Designing a minibinder for a HIT family protein

The target is a HIT family protein, with this sequence: MATIFTKIINGEIPGTFVYQDDVCVAFLDVSPMTEGHTMVVPREEISHWIDADQDLLDHLMAVARQIGRAQQEALDCERIGLLVVGYEVPHLHIHVLPTNSMDDFDISDRAPMQTPEQLAGPAEKIRRALERKS

The starting design is a 91-residue minibinder: MKIKNRYDLLDYLFESIEEYIEEGESLETDEEIEDFVNSPDKKEKFKEYLLENGDIDEEFLDLFDEDFEPLMKNLAVYLKEKRRRRRRRRR

The two are predicted to dock like this:
Amino acid sequence: MATIFTKIINGEIPGTFVYQDDVCVAFLDVSPMTEGHTMVVPREEISHWIDADQDLLDHLMAVARQIGRAQQEALDCERIGLLVVGYEVPHLHIHVLPTNSMDDFDISDRAPMQTPEQLAGPAEKIRRALERKS
Amino acid sequence: MKIKNRYDLLDYLFESIEEYIEEGESLETDEEIEDFVNSPDKKEKFKEYLLENGDIDEEFLDLFDEDFEPLMKNLAVYLKEKRRRRRRRRR
């Protein structure tokens, strides 16, 4: 059975994408921990990140780094945080978070679900920053 | 399956709308879609459907209530996009 992230990747469920290639995608979290909270997600369904092939992990981290640089350019943040968790969706995803303090890493203190309109601004800023770096 | 978080909810929502349409709701035009997602009576009927047919964790019910309006806006975007893709394929 396909995970919700596979359904988002396939267009069966809407997503606010900022990056796509043959290996992975990146889209905004619908209940962000911070503005611009993005997830890097492989097209391959792997539940736990430590089971992924090294080549895949290298690629995902490279993409996460590109996203983080775009976020730092486009959004007001001091540092880019990374989290890999997996308890809610058993499909490997790297959370890439614009942050300004340790308080921004509180998983229990997330925004209410955002609409596509609310996510569009941060997404466009990230996309433009990514285009300038390519 | 038990719906315990926003991603479970999204998964359930988009599967449920396909069943709900099969049971008689017409969502073929932008106007029908907008009426559906903005009409208090239609929203309440769909919300009742979701509650009756889904195993929503008791601890998540307050967040479900909070998320319902954004959910319907996400659904409207999805339904309009799905309709546009079907029309392009016919041409």

All structures and binding effects described here come from computation, and none has been measured in a lab.

1. The first variant is K73R, in the binder's fourth helix, where the lysine rests against the target's T115. Predicted binding is essentially unchanged. The arginine lies against the same threonine, and although a salt bridge appears elsewhere, between the binder's E15 and the target's K7, it brings no clear benefit. Both side chains are long and positively charged, so they probably do the same job here. The starting design remains the template, meaning the best design so far and the one that receives the next mutation.

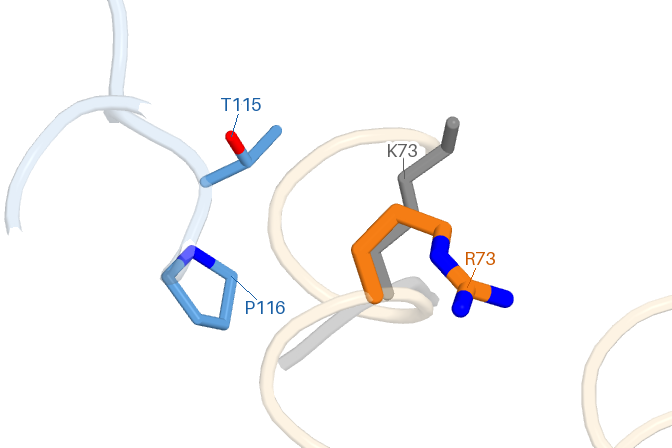
K73R beside the target's T115 and P116, with the old side chain in gray, the new one in orange and target residues in blue. Throughout, dashed lines are the polar contacts of just the one model drawn; the text counts only contacts that most of the models share.

2. E81M lies farther along the fourth helix, replacing a glutamate that has no consistent contact with the target. This variant is expected to be a stronger binder. The methionine stretches along the target loop formed by G11, E12, I13 and P14. The binder's V77 also reaches P14, while its L10 loses touch with the target's I4. A flexible, nonpolar side chain suits isoleucine and proline, and the mutation also removes a negative charge near the target's E12, so either effect could be at work. E81M goes into the template.

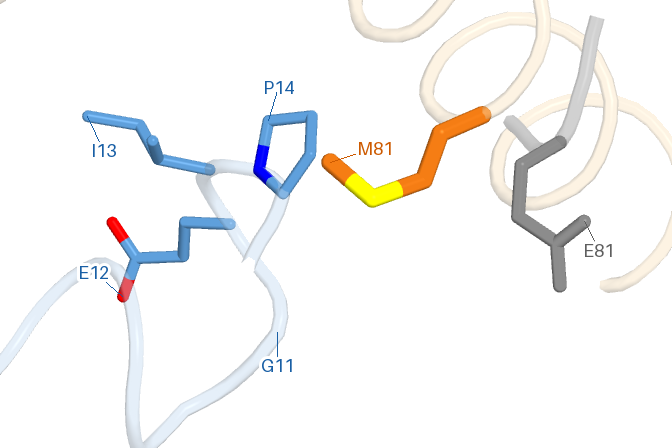
E81M with the target's G11, E12, I13 and P14.

3. Next is N74H, in the same helix. The asparagine forms a hydrogen bond with the backbone of the target's Q114 and leans on P116. The change is computed to be favorable. Histidine keeps both interactions and adds contact with the target's M113, and the binder's P70 now meets T115. The likely advantage is that a histidine ring can hydrogen bond much as the amide does while covering more of the target loop. The template now carries N74H/E81M.

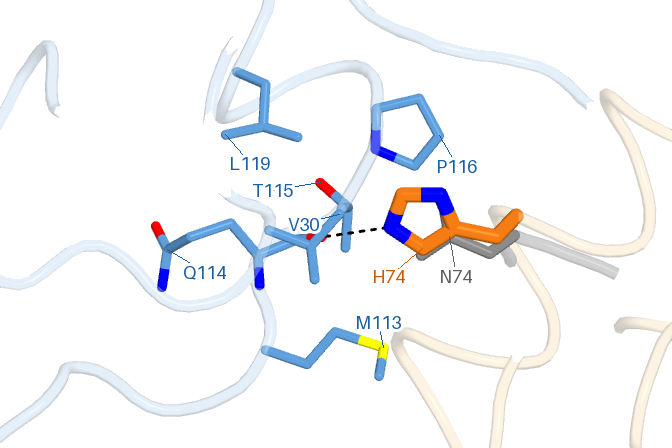
N74H among the target's V30, M113, Q114, T115, P116 and L119.

4. E15D shortens an acidic side chain in the binder's first helix, one with no lasting hold on the target in the template. The computed effect is neutral. The aspartate only grazes the target's K7. Opposite charges attract, but an occasional approach probably counts for little, especially when the old residue had the same charge. The template keeps E15.

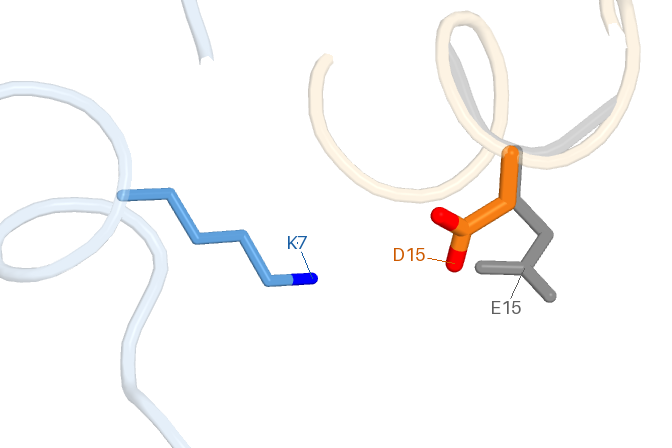
E15D near the target's K7.

5. Y7L/Y78Q replaces a tyrosine in each of the two contacting helices. The binder's Y7 sits among the target's I4, F5, D29, V30 and V89 and hydrogen bonds to D29, while its Y78 covers I13 and P14. The double mutant is expected to be a weaker binder. Leucine still reaches I4, F5 and V89 but gives up D29 and V30. Glutamine stays against I13 and P14 and adds hydrogen bonds to the backbone of the target's G11 and E12. Nearby, the binder's H74, V77 and M81 lose contact with M113, P14 and E12, respectively. The new hydrogen bonds apparently cannot make up for the lost packing, though the cost cannot be assigned to either mutation alone. Both tyrosines stay.

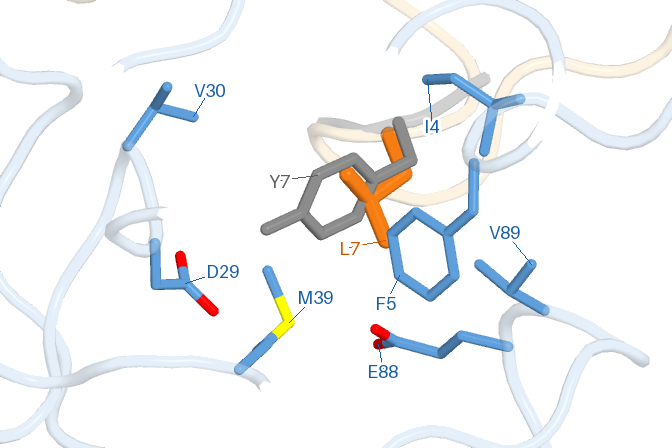
The Y7L mutation with the target's I4, F5, D29, V30, M39, E88 and V89.

6. V77A trims a fourth-helix valine that touches the target's prolines P14 and P116. Little changes in the predicted binding. Alanine makes only glancing contact with those prolines, and the binder's F14 also slips away from P14. The valine's packing seems to contribute little, or its loss may be offset by alanine's greater preference for a helix. With no clear gain, V77 is retained.

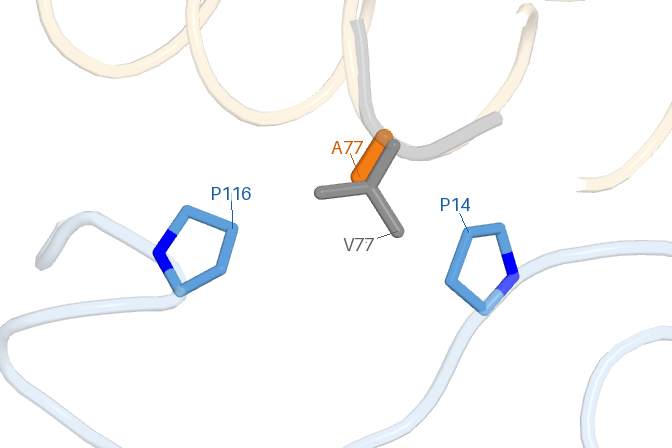
V77A with the target's P14 and P116.

7. E23Q removes a negative charge from the first helix, at a glutamate that does not engage the target. The variant is expected to bind about as well as the template. Glutamine also stays clear of the target, and the only contact lost is elsewhere, between the binder's Y78 and the target's I13. A swap between similarly sized polar residues away from the interface probably has little to act on. It is not carried forward.

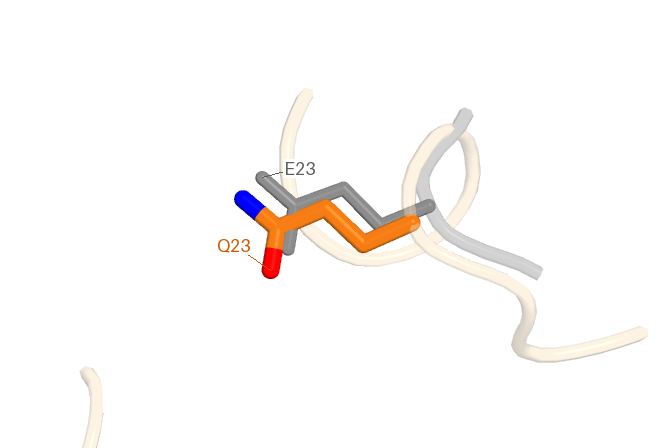
E23Q, with no target residue close enough to be drawn.

8. S16A/P70A puts alanine into both helices. The binder's S16 makes no regular contact with the target, while its P70 lies against M113 and T115. Together, the mutations are computed to be favorable. A16 remains off the interface, A70 keeps only the contact with M113, and the binder's Y78 lets go of the target's I13. These contacts do not explain the gain. One plausible reason is helix stability: proline lacks the backbone NH that a helix uses for hydrogen bonding, and serine is also a poorer helix former than alanine. Either mutation could be responsible, and both are kept, making the template S16A/P70A/N74H/E81M.

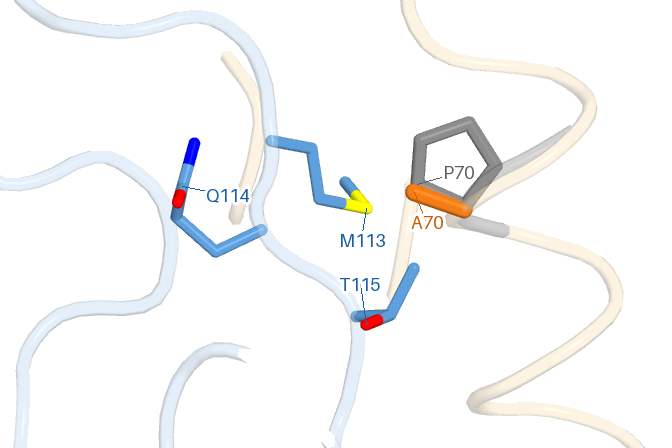
The P70A mutation with the target's M113, Q114 and T115.

9. A70M puts a longer side chain in place of the new alanine, which touches the target's M113. The result is expected to be a weaker binder. Methionine contacts both M113 and T115. Elsewhere, the binder's Y7 picks up the target's M39, and its F14 loses P14. Methionine is comfortable in a helix, so the problem is more likely its bulk, which may shift how the binder sits on the target. Touching T115 evidently need not help, since the earlier proline did so too. A70 stays.

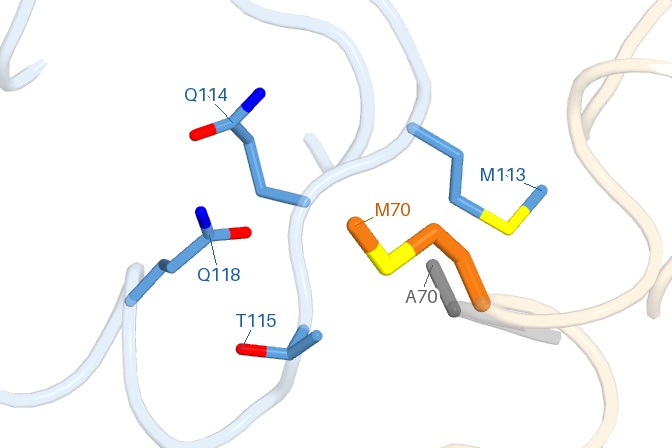
A70M alongside the target's M113, Q114, T115 and Q118.

10. H74L replaces the histidine that contacts the target's M113 and P116 and hydrogen bonds to the backbone of Q114. This swap is computed to be unfavorable. Leucine touches the target's P14 and P116, but it loses M113 and has no polar group to offer Q114. Taken with the earlier asparagine, this suggests that the site rewards both a hydrogen bond and contact with M113. Of the three residues, only histidine supplies both, and it remains in the template.

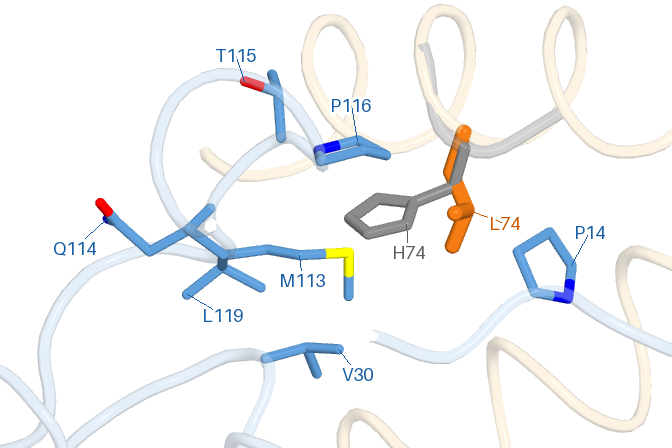
H74L with the target's P14, V30, M113, Q114, T115, P116 and L119.

11. Y78N changes a fourth-helix tyrosine whose partner in the current template is the target's P14. A weaker binder is expected. Asparagine still touches P14, so the difference is not in which residues meet. Aromatic rings stack well against proline, and a small amide probably makes a poorer substitute. Asparagine is also a weak helix former. This single mutation suggests that losing Y78 could have contributed to the result in variant 5. The tyrosine is kept.

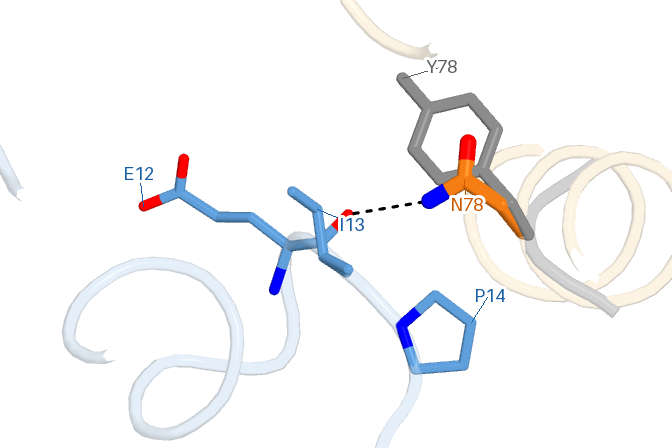
Y78N next to the target's E12, I13 and P14.

12. E66F/L71I alters two residues of the fourth helix: E66, which rests on the target's P112, and L71, which rests on M113. The pair is computed to be unfavorable. Phenylalanine finds no stable partner on the target, while isoleucine maintains the contact with M113. The loss may come from leaving a large nonpolar ring without a partner, or from isoleucine's branching close to the backbone, which suits a helix less well. This variant cannot separate the two, and neither is adopted.

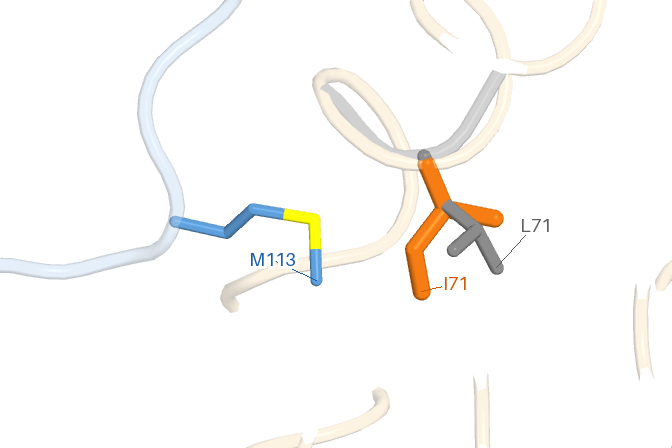
The L71I mutation with the target's M113.

13. Y7F/D11E makes two conservative changes in the first helix. The binder's Y7 contacts the target's I4, F5, D29, V30 and V89, with hydrogen bonds to D29 and the V30 backbone. Its D11 touches I4 and forms a salt bridge with the target's K7. Overall, the computed effect is about neutral. Phenylalanine loses D29 and V30, keeps I4, F5 and V89, and gains M39 and E88, while glutamate preserves the aspartate's interactions. The binder's R6 trades its S31 hydrogen bond and M113 contact for V30 and salt bridges with D29 and E88, and its E66 leaves P112. The tyrosine hydroxyl therefore looks dispensable in this combination, perhaps because the arginine takes over at D29. The template is unchanged.

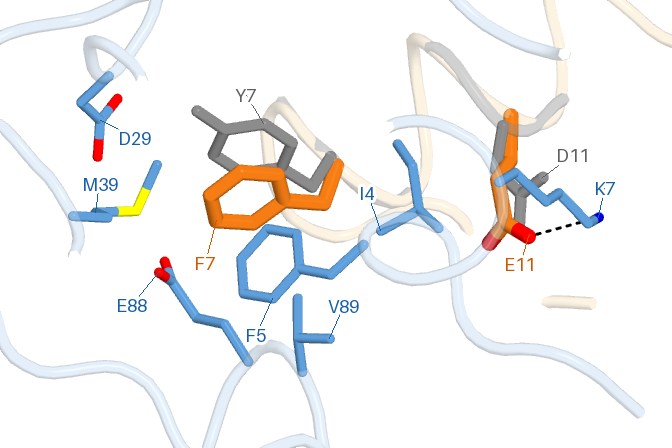
Y7F/D11E with the target's I4, F5, K7, D29, M39, E88 and V89.

14. M81Q substitutes a polar side chain of similar length for the methionine lying along the target's E12, I13 and P14. No appreciable change in binding is predicted. Glutamine merely brushes P14, so most of the methionine's packing disappears at no clear cost. That puts variant 2 in a different light: its gain may owe more to removing the glutamate's charge near the target's E12 than to adding nonpolar contact. M81 stays, though glutamine appears to be a workable alternative.

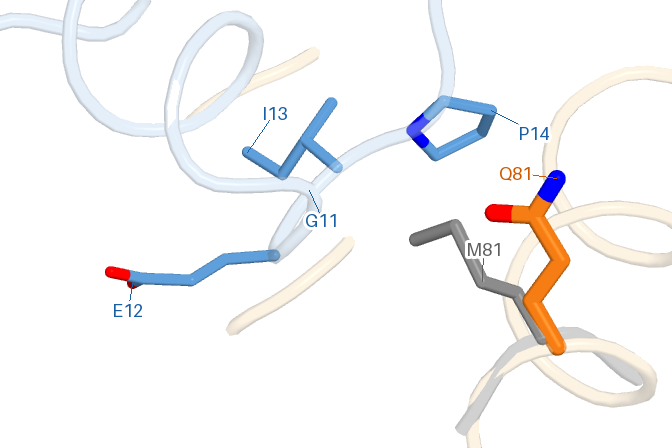
M81Q with the target's G11, E12, I13 and P14.

15. D11E/Y78S changes the binder's aspartate that touches the target's I4 and pairs with K7, along with the tyrosine that covers P14. This variant is expected to be a much weaker binder. Glutamate retains the I4 contact and the salt bridge, and serine still touches P14, but the binder's M81 comes away from E12, I13 and P14. Y78S is the likelier cause, since D11E was tolerated alongside Y7F and Y78N was unfavorable by itself, although neither of the present mutations was tried alone. The tyrosine ring may help seat this whole end of the helix against the target loop. Both changes are dropped.

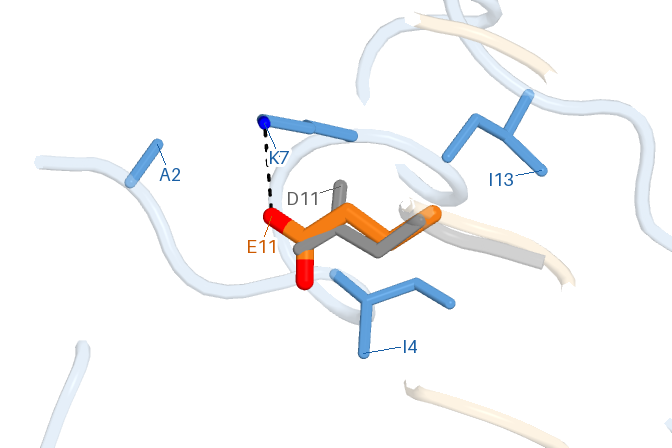
The D11E mutation with the target's A2, I4, K7 and I13.

16. R6G removes a side chain near the start of the first helix. This arginine hydrogen bonds to the target's S31 and lies against S31 and M113, though it is also close to the target's like-charged R110. The mutation is computed to be strongly unfavorable. Glycine only skims V30, S31 and M113, and its neighbors rearrange. The binder's Y7 leaves the target's I4 and F5 for I8 and F27, and the binder's K4 replaces its N5 against E88. Any relief from charge repulsion seems to be far outweighed by the lost interactions and by glycine's flexibility, which may loosen the helix that positions Y7. R6 is retained.

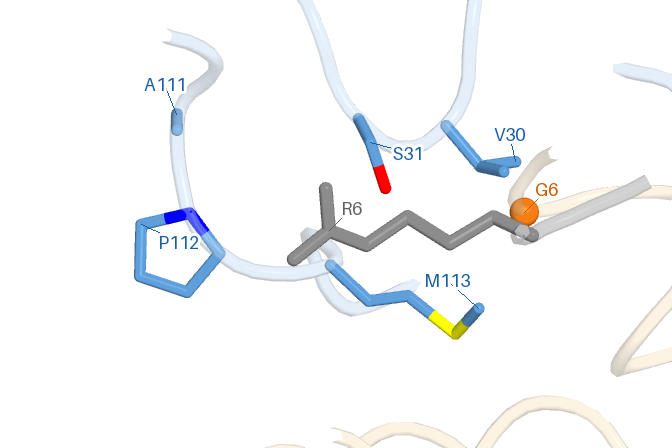
R6G with the target's V30, S31, A111, P112 and M113.

17. N5H sits in the loop just before the binder's first helix, where the asparagine touches the target's E88. The histidine variant is expected to be a weaker binder. The ring reaches both E88 and V89, but the binder's Y7 loses its contact and hydrogen bond with D29. That loss may not be the whole explanation, because variant 13 tolerated it, albeit with R6 stepping in. Asparagine is also good at capping the start of a helix, a role that histidine may fill less well. N5 stays in place.

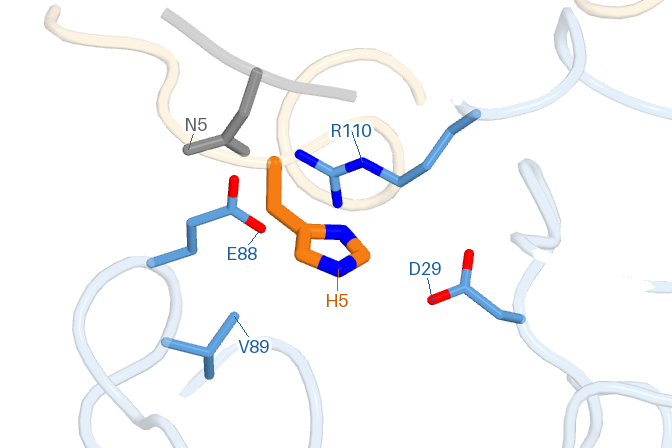
N5H with the target's D29, E88, V89 and R110.

The best design overall is the template from variant 8, S16A/P70A/N74H/E81M. It is expected to be a much stronger binder than the starting design, and its interface is predicted with confidence.

Its sequence is: MKIKNRYDLLDYLFEAIEEYIEEGESLETDEEIEDFVNSPDKKEKFKEYLLENGDIDEEFLDLFDEDFEALMKHLAVYLKMKRRRRRRRRR

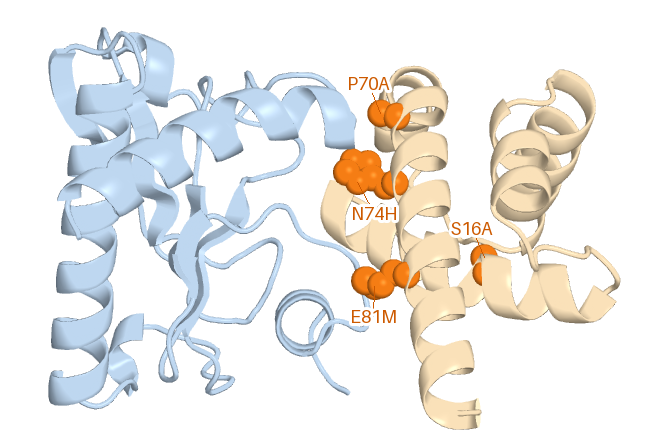
The final complex, with the target in pale blue, the binder in pale orange and the side chains that differ from the starting design as orange spheres.

For this target, the predictions favor a binder that contacts it through two helices. On the first, they favor keeping R6 beside the target's S31 and M113, with N5 just ahead of it. An aromatic residue at binder position 7 suits the patch formed by the target's I4, F5 and V89, and an acidic residue at position 11 pairs with the target's K7. The binder's L10 and F14 add nonpolar contacts, and its D67, on the fourth helix, hydrogen bonds to the M113 backbone, but none of these three was varied.

On the fourth helix, the predictions favor histidine at position 74, where it can both reach the target's M113 and hydrogen bond to the Q114 backbone, and tyrosine at 78 against P14. Position 81 does well with an uncharged residue, either methionine or glutamine. Position 70 does best with a small alanine, introduced together with alanine at 16. Binder positions 15, 23, 73 and 77 tolerate the modest changes tried.

The predictions argue against glycine at binder position 6, histidine at 5, added bulk at 70, leucine at 74, small polar residues at 78, glutamate at 81 and the E66F/L71I pair. Extra contacts alone are a poor guide here: the favored side chains appear to be those that fit the target's loops while also supporting the binder's own helices.